The target is a DUF559 domain-containing protein from the Microgenomates group, possibly one domain of it: MMDNLTRKQRSYNMSRIKSTGTKLEEKFFKLLDDNNISYTKYPKIYGKPDCQIGKNLLIFIDSDFWHGWRFSLWRDRLPKKYWADKIAGNIKRDSVKFLKLRKQGCKVVRIWEHNLKHPAKVVLKLRGVSSDLPI

The starting binder is a nanobody of 117 residues: QVQLVESGGGLVQPGGSLRLSCAASRSFSSDTLNGWYRQAPGKERESVASHFKDSLTNYADSVKGRFTISRDNAKNTVYLQMNSLKPEDTAVYYCTTVDFDREEDSWGQGTQVTVSS

Modelled complex:
Amino acid sequence: MMDNLTRKQRSYNMSRIKSTGTKLEEKFFKLLDDNNISYTKYPKIYGKPDCQIGKNLLIFIDSDFWHGWRFSLWRDRLPKKYWADKIAGNIKRDSVKFLKLRKQGCKVVRIWEHNLKHPAKVVLKLRGVSSDLPI
Amino acid sequence: QVQLVESGGGLVQPGGSLRLSCAASRSFSSDTLNGWYRQAPGKERESVASHFKDSLTNYADSVKGRFTISRDNAKNTVYLQMNSLKPEDTAVYYCTTVDFDREEDSWGQGTQVTVSS
């Protein structure tokens, strides 16, 4: 059964101006707007990053739970193996994806769901990884 | 570090019911994984139920349909309603949290549940 409280993301099979998005992603985009940082939403790039800043900075906004923030510490709290395996699969896919993008010369930054509770730290992190960002 | 205190355990006959409570020393953040573990003597501990955010619940097959996890944010309390109890449900039950917003992992001290005639 599809979860009535969870909205399924629409496909990125066409250019996305934006008609739907998660609260986390919209919070991040507002943060960039408020800091006068130019970006492209949902660029059509391998790995489907949520955001591109400049030539080669790619941003992934990831759920703490579904992408397994420090999963080795809480993996055994999940009573069903299926969920643990699903999260472990996401972690593996993320690792492969980020490595490939980095080998292609991209800077890959992951912003965890809980990091967005500290927006100034997020902005500092972005500025620290790119000399091309305006101050 | 949040403090978790379990209560509601005890001795019950097979087929009976108990409700466990886990009182937290502060409010749960919105990005919190709550859970109940159990451990019988001489056995590995096992997760029996989990609750994430407002609606994602998950149960071990051995308790599905009999146990219900719920959370009351106003009382900072997580519950485990246990119905149709069986002798194999006998264990110490532990409340757990992972609070992603605070980067914090906590366990309670446990409460004994004994199911026997």
């Amino acid at each position: 059964m599809m979860d009535n409280l969870t909205r399924k993301q629409r496909s990125y099979n066409m250019s996305r101006i934006k008609s739907t998005g998660t609260k986390l992603e919209e919070k991040f985009f507002k943060l960039l707007d408020d800091n006068n940082i130019s970006y492209t939403k949902y660029p059509k790039i391998y790995g489907k990053p949520d955001c591109q800043i400049g030539k080669n900075l790619l941003i992934f906004i990831d759920s703490d739970f579904w992408h397994g923030w420090r999963f080795s510490l809480w993996r055994d709290r999940l009573p069903k193996k299926y969920w643990a395996d699903k999260i472990a699969g996401n972690i593996k896919r993320d690792s492969v994806k980020f490595l490939k993008l980095r080998k292609q010369g991209c800077k890959v930054v992951r912003i965890w769901e809980h990091n967005l509770k500290h927006p100034a730290k997020v902005v500092l992190k972005l500025r620290g990884v790119s000399s091309d960002l305006p101050i | 570090q949040v403090q978790l205190v379990e209560s509601g355990g005890g001795l019950v006959q097979p087929g009976g019911s108990l409700r466990l409570s886990c009182a937290a020393s502060r409010s749960f953040s919105s990005d919190t994984l709550n859970g109940w573990y159990r451990q019988a003597p001489g056995k590995e501990r096992e997760s029996v139920a989990s609750h994430f955010k407002d609606s994602l619940t998950n149960y071990a097959d051995s308790v599905k349909g009999r146990f219900t996890i719920s959370r009351d944010n106003a009382k900072n309390t997580v519950y485990l309603q246990m119905n149709s109890l069986k002798p194999e449900d006998t264990a110490v039950y532990y409340c757990t949290t992972v609070d992603f917003d605070r980067e914090e992992d906590s366990w309670g001290q446990g409460t004994q549940v004994t199911v026997s005639s």

Numbering runs sequentially along each chain, not by an antibody scheme. All structures and outcomes here come from a structural model, so they are plausible predictions that no experiment has checked.

The site on the target spans helices and loops. It offers hydrophobic side chains (F65, W66, W69, W74, L78, P79, W83), acids (D64, D76, E113) and bases (R16, R70, R77, K80, K117). The nanobody meets it with all three CDR loops and part of its framework. Each design mutates one binder residue of the running best, initially the starting sequence, and is compared with it.

What does F100->Y, in CDR3, do to the starting design?

Prediction: The calculation finds little difference, and F100 stays. The phenylalanine lies against the target's D64, F65, W69 and W74. Tyrosine keeps these contacts except for F65, and its hydroxyl finds no steady hydrogen bond. Either aromatic ring seems able to fill the space.

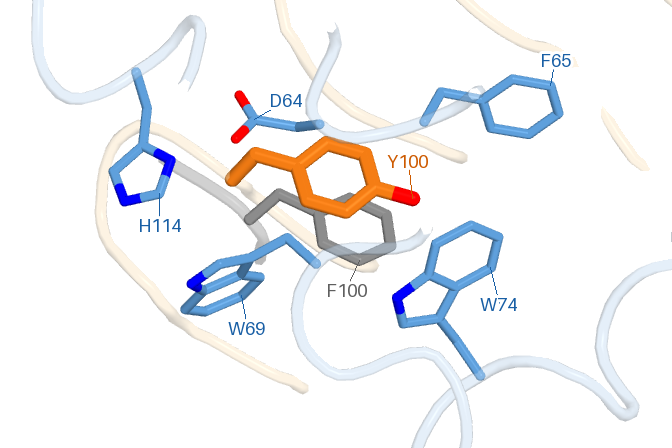
F100->Y beside target D64, F65, W69, W74 and H114, with the old side chain gray, the new one orange and the target's residues blue. Throughout, dashed lines are the polar contacts of just the one model drawn; the text follows the consensus of the predictions, so the two can differ.

How does the aliphatic alternative, F100->L, fare?

Prediction: Predicted affinity falls sharply. Leucine retains the target's W69 and W74, reaches L73 and makes a backbone hydrogen bond to R70, but leaves D64 and F65. Elsewhere, binder S30 and D31 gain polar contacts with target K117, while binder Y37 and S47 loosen their hold on target R77. A broad, flat ring probably fits this aromatic patch in a way that a smaller, branched chain cannot. F100 is retained.

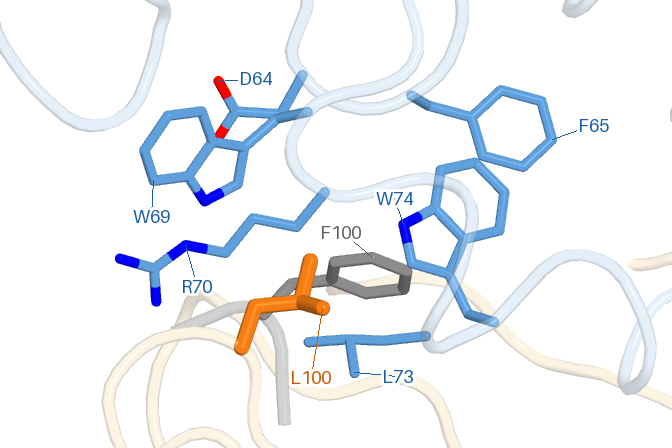
F100->L among target D64, F65, W69, R70, L73 and W74.

What follows from Y59->E, in CDR2?

Prediction: Predicted affinity is about level, so Y59 remains. The tyrosine only grazes the target's P79 and K80. Glutamate gains a backbone hydrogen bond to K80 but no salt bridge, which suggests that an acid near a lysine need not pair with its charge.

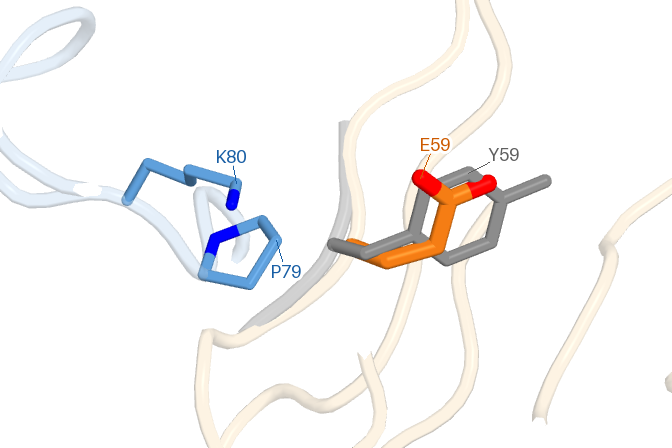
Y59->E near target P79 and K80, with the old binder laid onto the new pose.

And if its neighbor changes instead, with N58->Y?

Prediction: This design is inferior by the score and is set aside. Asparagine rests on the target's P79, K80 and W83. Tyrosine keeps P79 and W83, gives up K80, and reaches F65 and L78. The added hydrophobic contact looks attractive and does not explain the loss, though a rigid ring may be awkward to accommodate here.

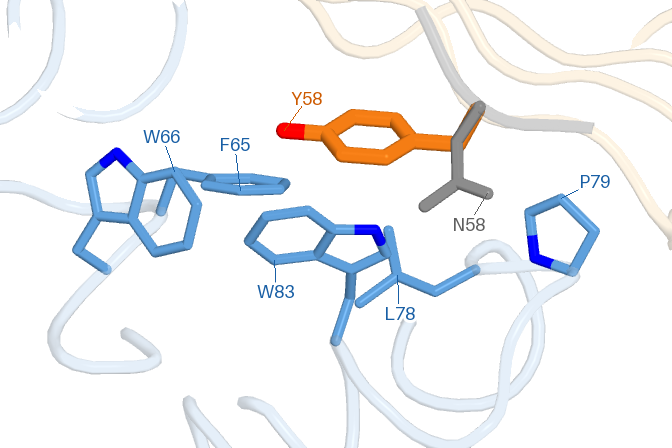
N58->Y with target F65, W66, L78, P79 and W83.

What is the effect of T97->W, at the base of CDR3?

Prediction: The mutation is disfavored by the calculation, and T97 is kept. Threonine makes a backbone hydrogen bond to the target's R77, whereas tryptophan hardly reaches that residue. The large indole finds no target surface to cover, and its bulk may disturb the base of the loop.

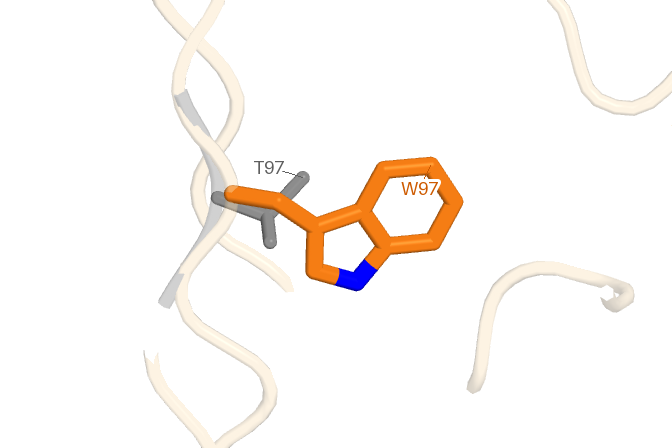
T97->W, with no target residue close enough to be drawn.

Does T57->D, in CDR2, make a difference?

Prediction: Hardly any by the score, so the running best is unchanged. Threonine only brushes the target's W83, and aspartate has no steady target contact. The position appears too peripheral for the new charge to matter.

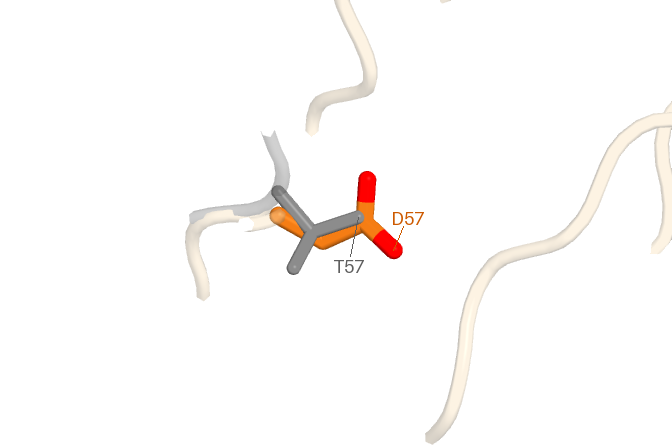
T57->D, with no target residue near enough to show.

How does the calculation treat S30->Y, in CDR1?

Prediction: It returns a large predicted loss, and S30 stays. Serine makes only glancing contact with the target's K117, and tyrosine makes no lasting contact at all. So small a change at the interface does not account for the result. An effect on the shape of CDR1 is one possibility.

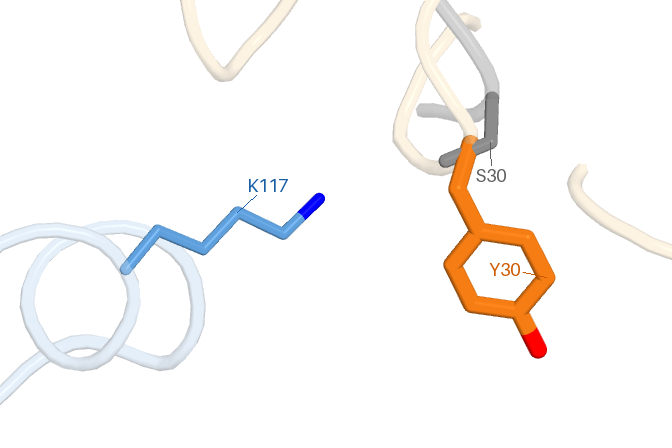
S30->Y near target K117.

What happens with F52->L, in CDR2?

Prediction: Predicted affinity decreases, and the mutation is dropped. Both side chains sit against the target's F65, so the partner is the same. Leucine presumably covers less of it and lacks the ring-to-ring interaction that phenylalanine can offer.

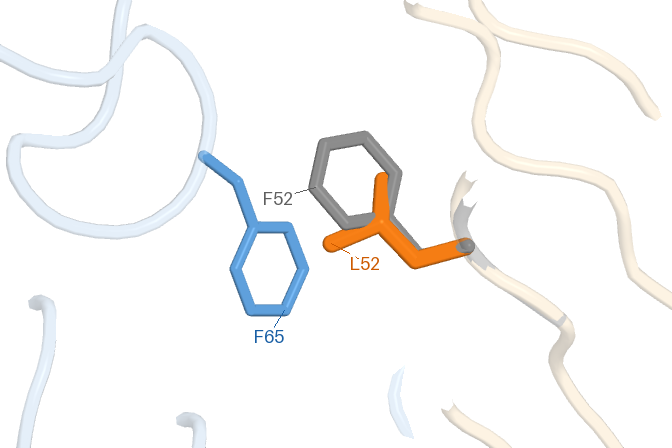
F52->L against target F65.

What comes of L33->Y, in CDR1?

Prediction: The design is far inferior by the score, so L33 remains. Leucine nestles against the target's F65, W74 and L78. Tyrosine keeps F65 and L78, adds R77 and W83, and hydrogen-bonds to the R77 backbone, but it loses W74. Other contacts shift as well: binder Y37 and T96 gain hydrogen bonds, while the salt bridge from binder D61 to target K80 disappears. The longer side chain seems to rearrange an interface that suits leucine.

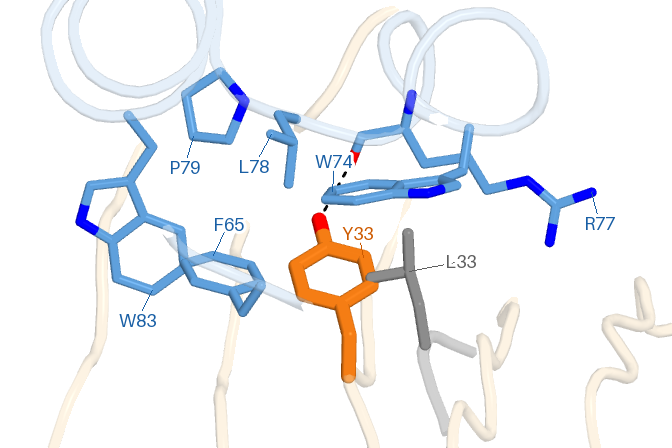
L33->Y among target F65, W74, R77, L78, P79 and W83.

What does removing a CDR3 charge with D105->S do?

Prediction: There is no clear predicted gain or loss, and D105 is retained. Aspartate forms a salt bridge with the target's R77, and serine replaces it with a hydrogen bond. A neutral polar partner appears sufficient, perhaps because binder Y37, S47, T96 and W107 also hold this arginine.

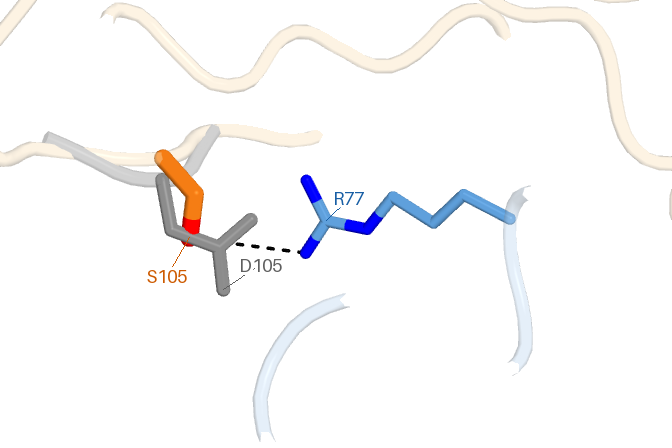
D105->S beside target R77.

How does L56->Y, in CDR2, compare?

Prediction: Predicted affinity rises, and this design becomes the running best. Leucine touches only the target's W66, while tyrosine extends across F65, W66, L78 and W83. Binder N58 gives up its packing against P79 and W83. The likely source of the gain is that a ring at position 56 covers a hydrophobic patch whose edge is all that leucine reaches.

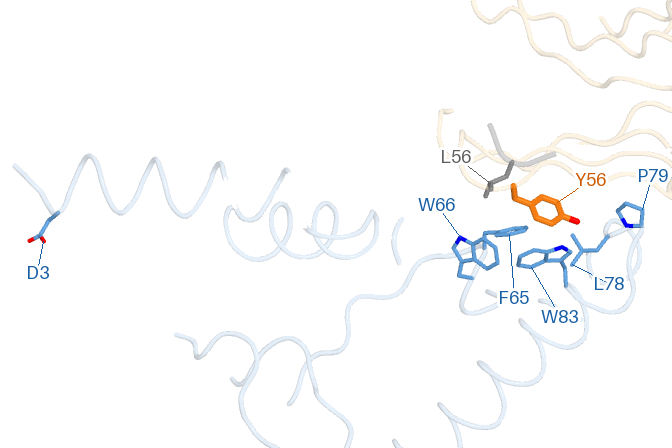
L56->Y with target D3, F65, W66, L78, P79 and W83.

With Y56 in place, what does N58->Y do?

Prediction: It is strongly disfavored by the calculation, so N58 stays. Asparagine now only skims the target's P79, K80 and W83, and tyrosine settles against P79 alone. Binder Y56 already covers F65, L78 and W83, which Y58 reached earlier, so a second ring may crowd the area with little left to gain.

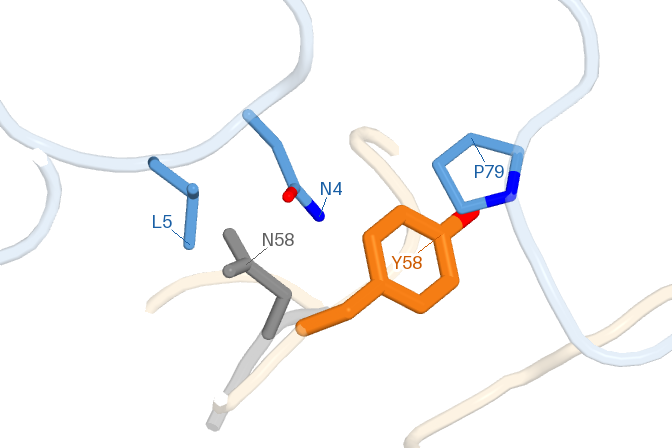
N58->Y near target N4, L5 and P79.

How does F100->Y behave in the Y56 background?

Prediction: Predicted affinity again holds steady, and F100 is kept. This time tyrosine preserves all of phenylalanine's contacts, with the target's D64, F65, W69 and W74. That supports the inference that the ring matters and the hydroxyl is merely tolerated.

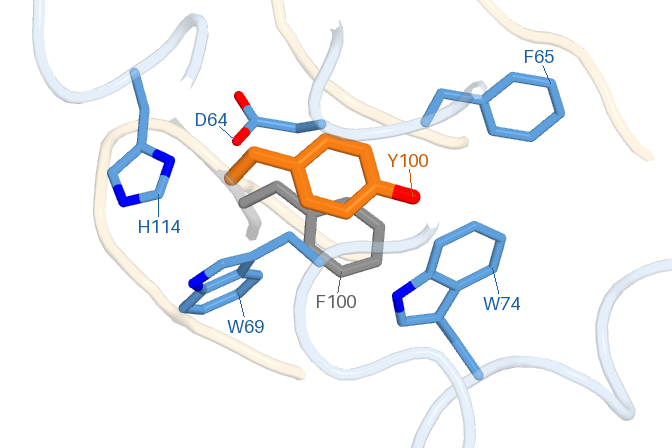
F100->Y in the Y56 background, with target D64, F65, W69, W74 and H114.

What is the result of D31->N, in CDR1?

Prediction: A predicted gain makes this the running best, now carrying N31 and Y56. Aspartate presses against the target's D64 and E113, placing negative charge next to negative charge. Asparagine is nearly the same size, but it is neutral and its amide can donate a hydrogen bond. It stays against E113 and bonds to D64, which probably turns a repulsion into an attraction. Binder D101 now lies close to target D64, another like-charge pairing, yet the balance is favorable.

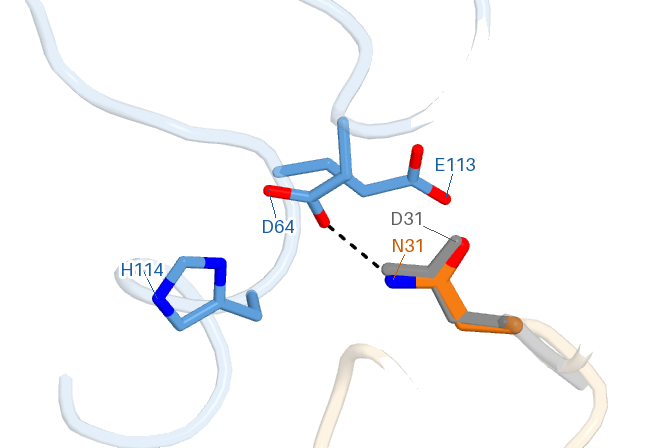
D31->N beside target D64, E113 and H114.

What does L33->Y do alongside N31 and Y56?

Prediction: Predicted affinity decreases steeply, and the mutation is not carried forward. Leucine here contacts the target's F65, W74 and R77. Tyrosine trades W74 for L78 and hydrogen-bonds to the R77 backbone, while binder S50 loses its own bond to that backbone. W74 is lost in both backgrounds, which suggests that leucine's compact fit is worth more than tyrosine's hydrogen bond.

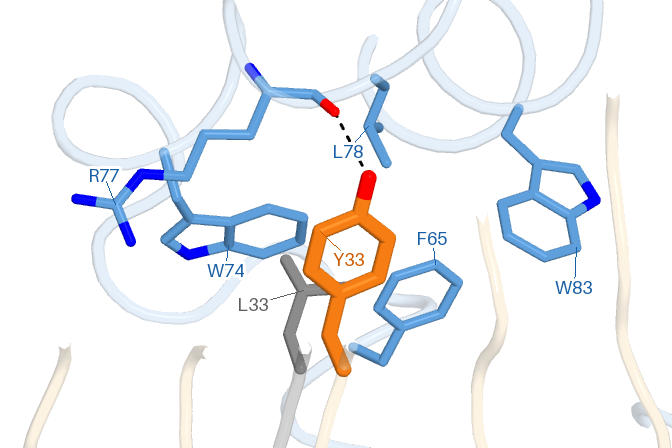
L33->Y in the N31 and Y56 background, with target F65, W74, R77, L78 and W83.

What about another acid-to-amide mutation, D54->N in CDR2?

Prediction: The calculation has no real preference, so D54 remains. Aspartate forms a salt bridge with the target's R16, and asparagine has no steady contact. The bridge evidently contributes little, perhaps because water competes for both charges. Unlike at position 31, the acid has no repulsion for an amide to relieve.

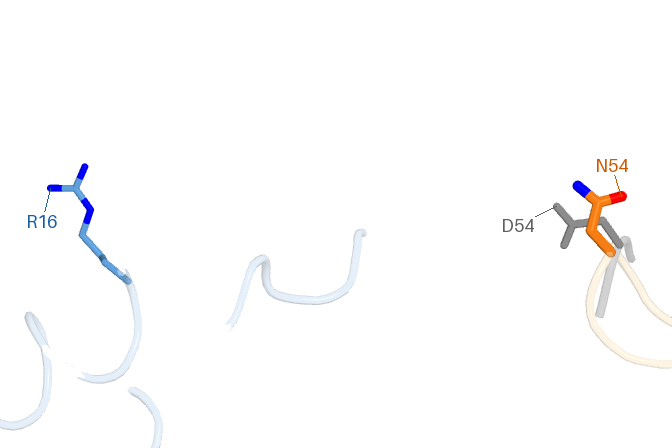
D54->N near target R16.

How does N58->K fare?

Prediction: The two designs are about equal by the score, and N58 is kept. Asparagine in the running best leans on the target's K80. Lysine lies against W83 instead, and binder S50 loses its hydrogen bond to the backbone of target R77. A flexible chain seems to be accommodated where the rigid tyrosine ring is not.

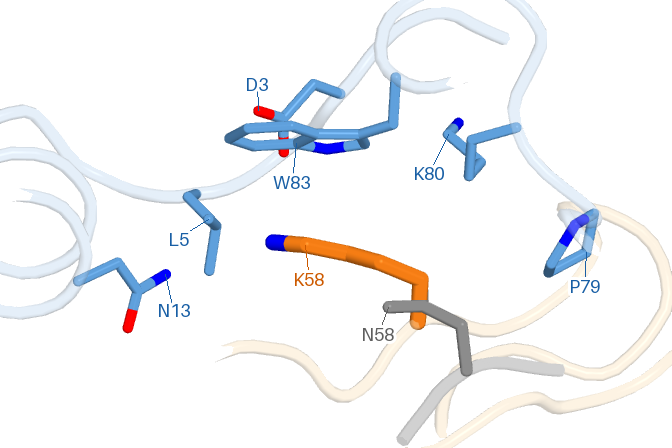
N58->K with target D3, L5, N13, P79, K80 and W83.

What does T97->A do?

Prediction: Predicted affinity is essentially unchanged, and T97 stays. Alanine has no steady target contact, so the backbone hydrogen bond to target R77 is lost at no evident cost. The loss with tryptophan is therefore more plausibly due to its bulk than to that missing bond.

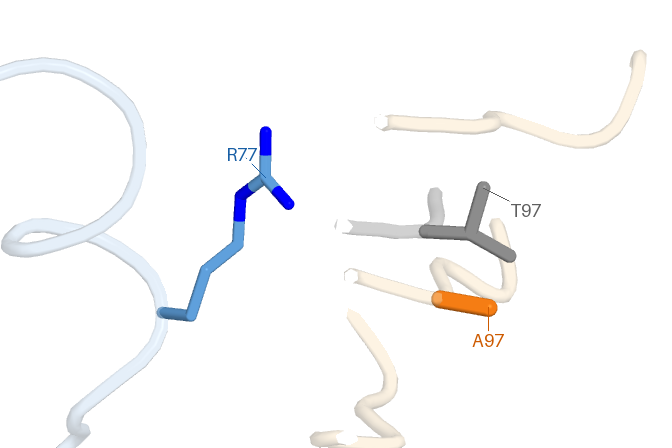
T97->A near target R77.

The best design overall carries L56->Y and D31->N. It is far superior to the start by the score, and its modelled interface is a confident one.

Its sequence is: QVQLVESGGGLVQPGGSLRLSCAASRSFSSNTLNGWYRQAPGKERESVASHFKDSYTNYADSVKGRFTISRDNAKNTVYLQMNSLKPEDTAVYYCTTVDFDREEDSWGQGTQVTVSS

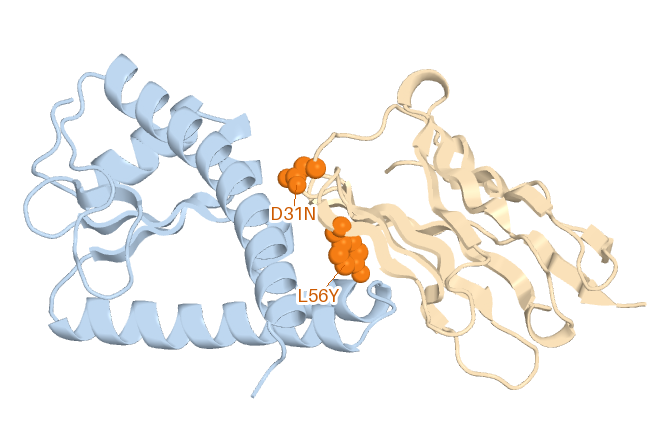
The whole final complex, with the target pale blue, the binder pale orange and the side chains that differ from the start as orange spheres.

The predictions favor a binder that covers the target's hydrophobic surface with closely matched shapes. Binder position 56 does better with tyrosine, spanning target F65, W66, L78 and W83. Position 100 needs an aromatic ring against W69 and W74, either phenylalanine or tyrosine, and position 52 prefers phenylalanine against F65. Position 33 favors a compact leucine beside F65 and W74.

Among the polar contacts, the predictions favor a neutral hydrogen-bond donor at binder position 31, facing the target's acidic D64 and E113. Target R77 is held by binder Y37, S47, S50, T96 and W107, whose individual contributions are untested. The salt bridges from binder D54 and D105 can each be given up with little predicted effect, and positions 57 and 59 tolerate an acid.

The mutations to avoid, by these predictions, are leucine in place of the rings at binder positions 52 and 100, and bulky aromatics at 30, 33, 58 and 97. An added ring is favored where open hydrophobic surface awaits it, and extra contacts alone are a poor guide to predicted affinity.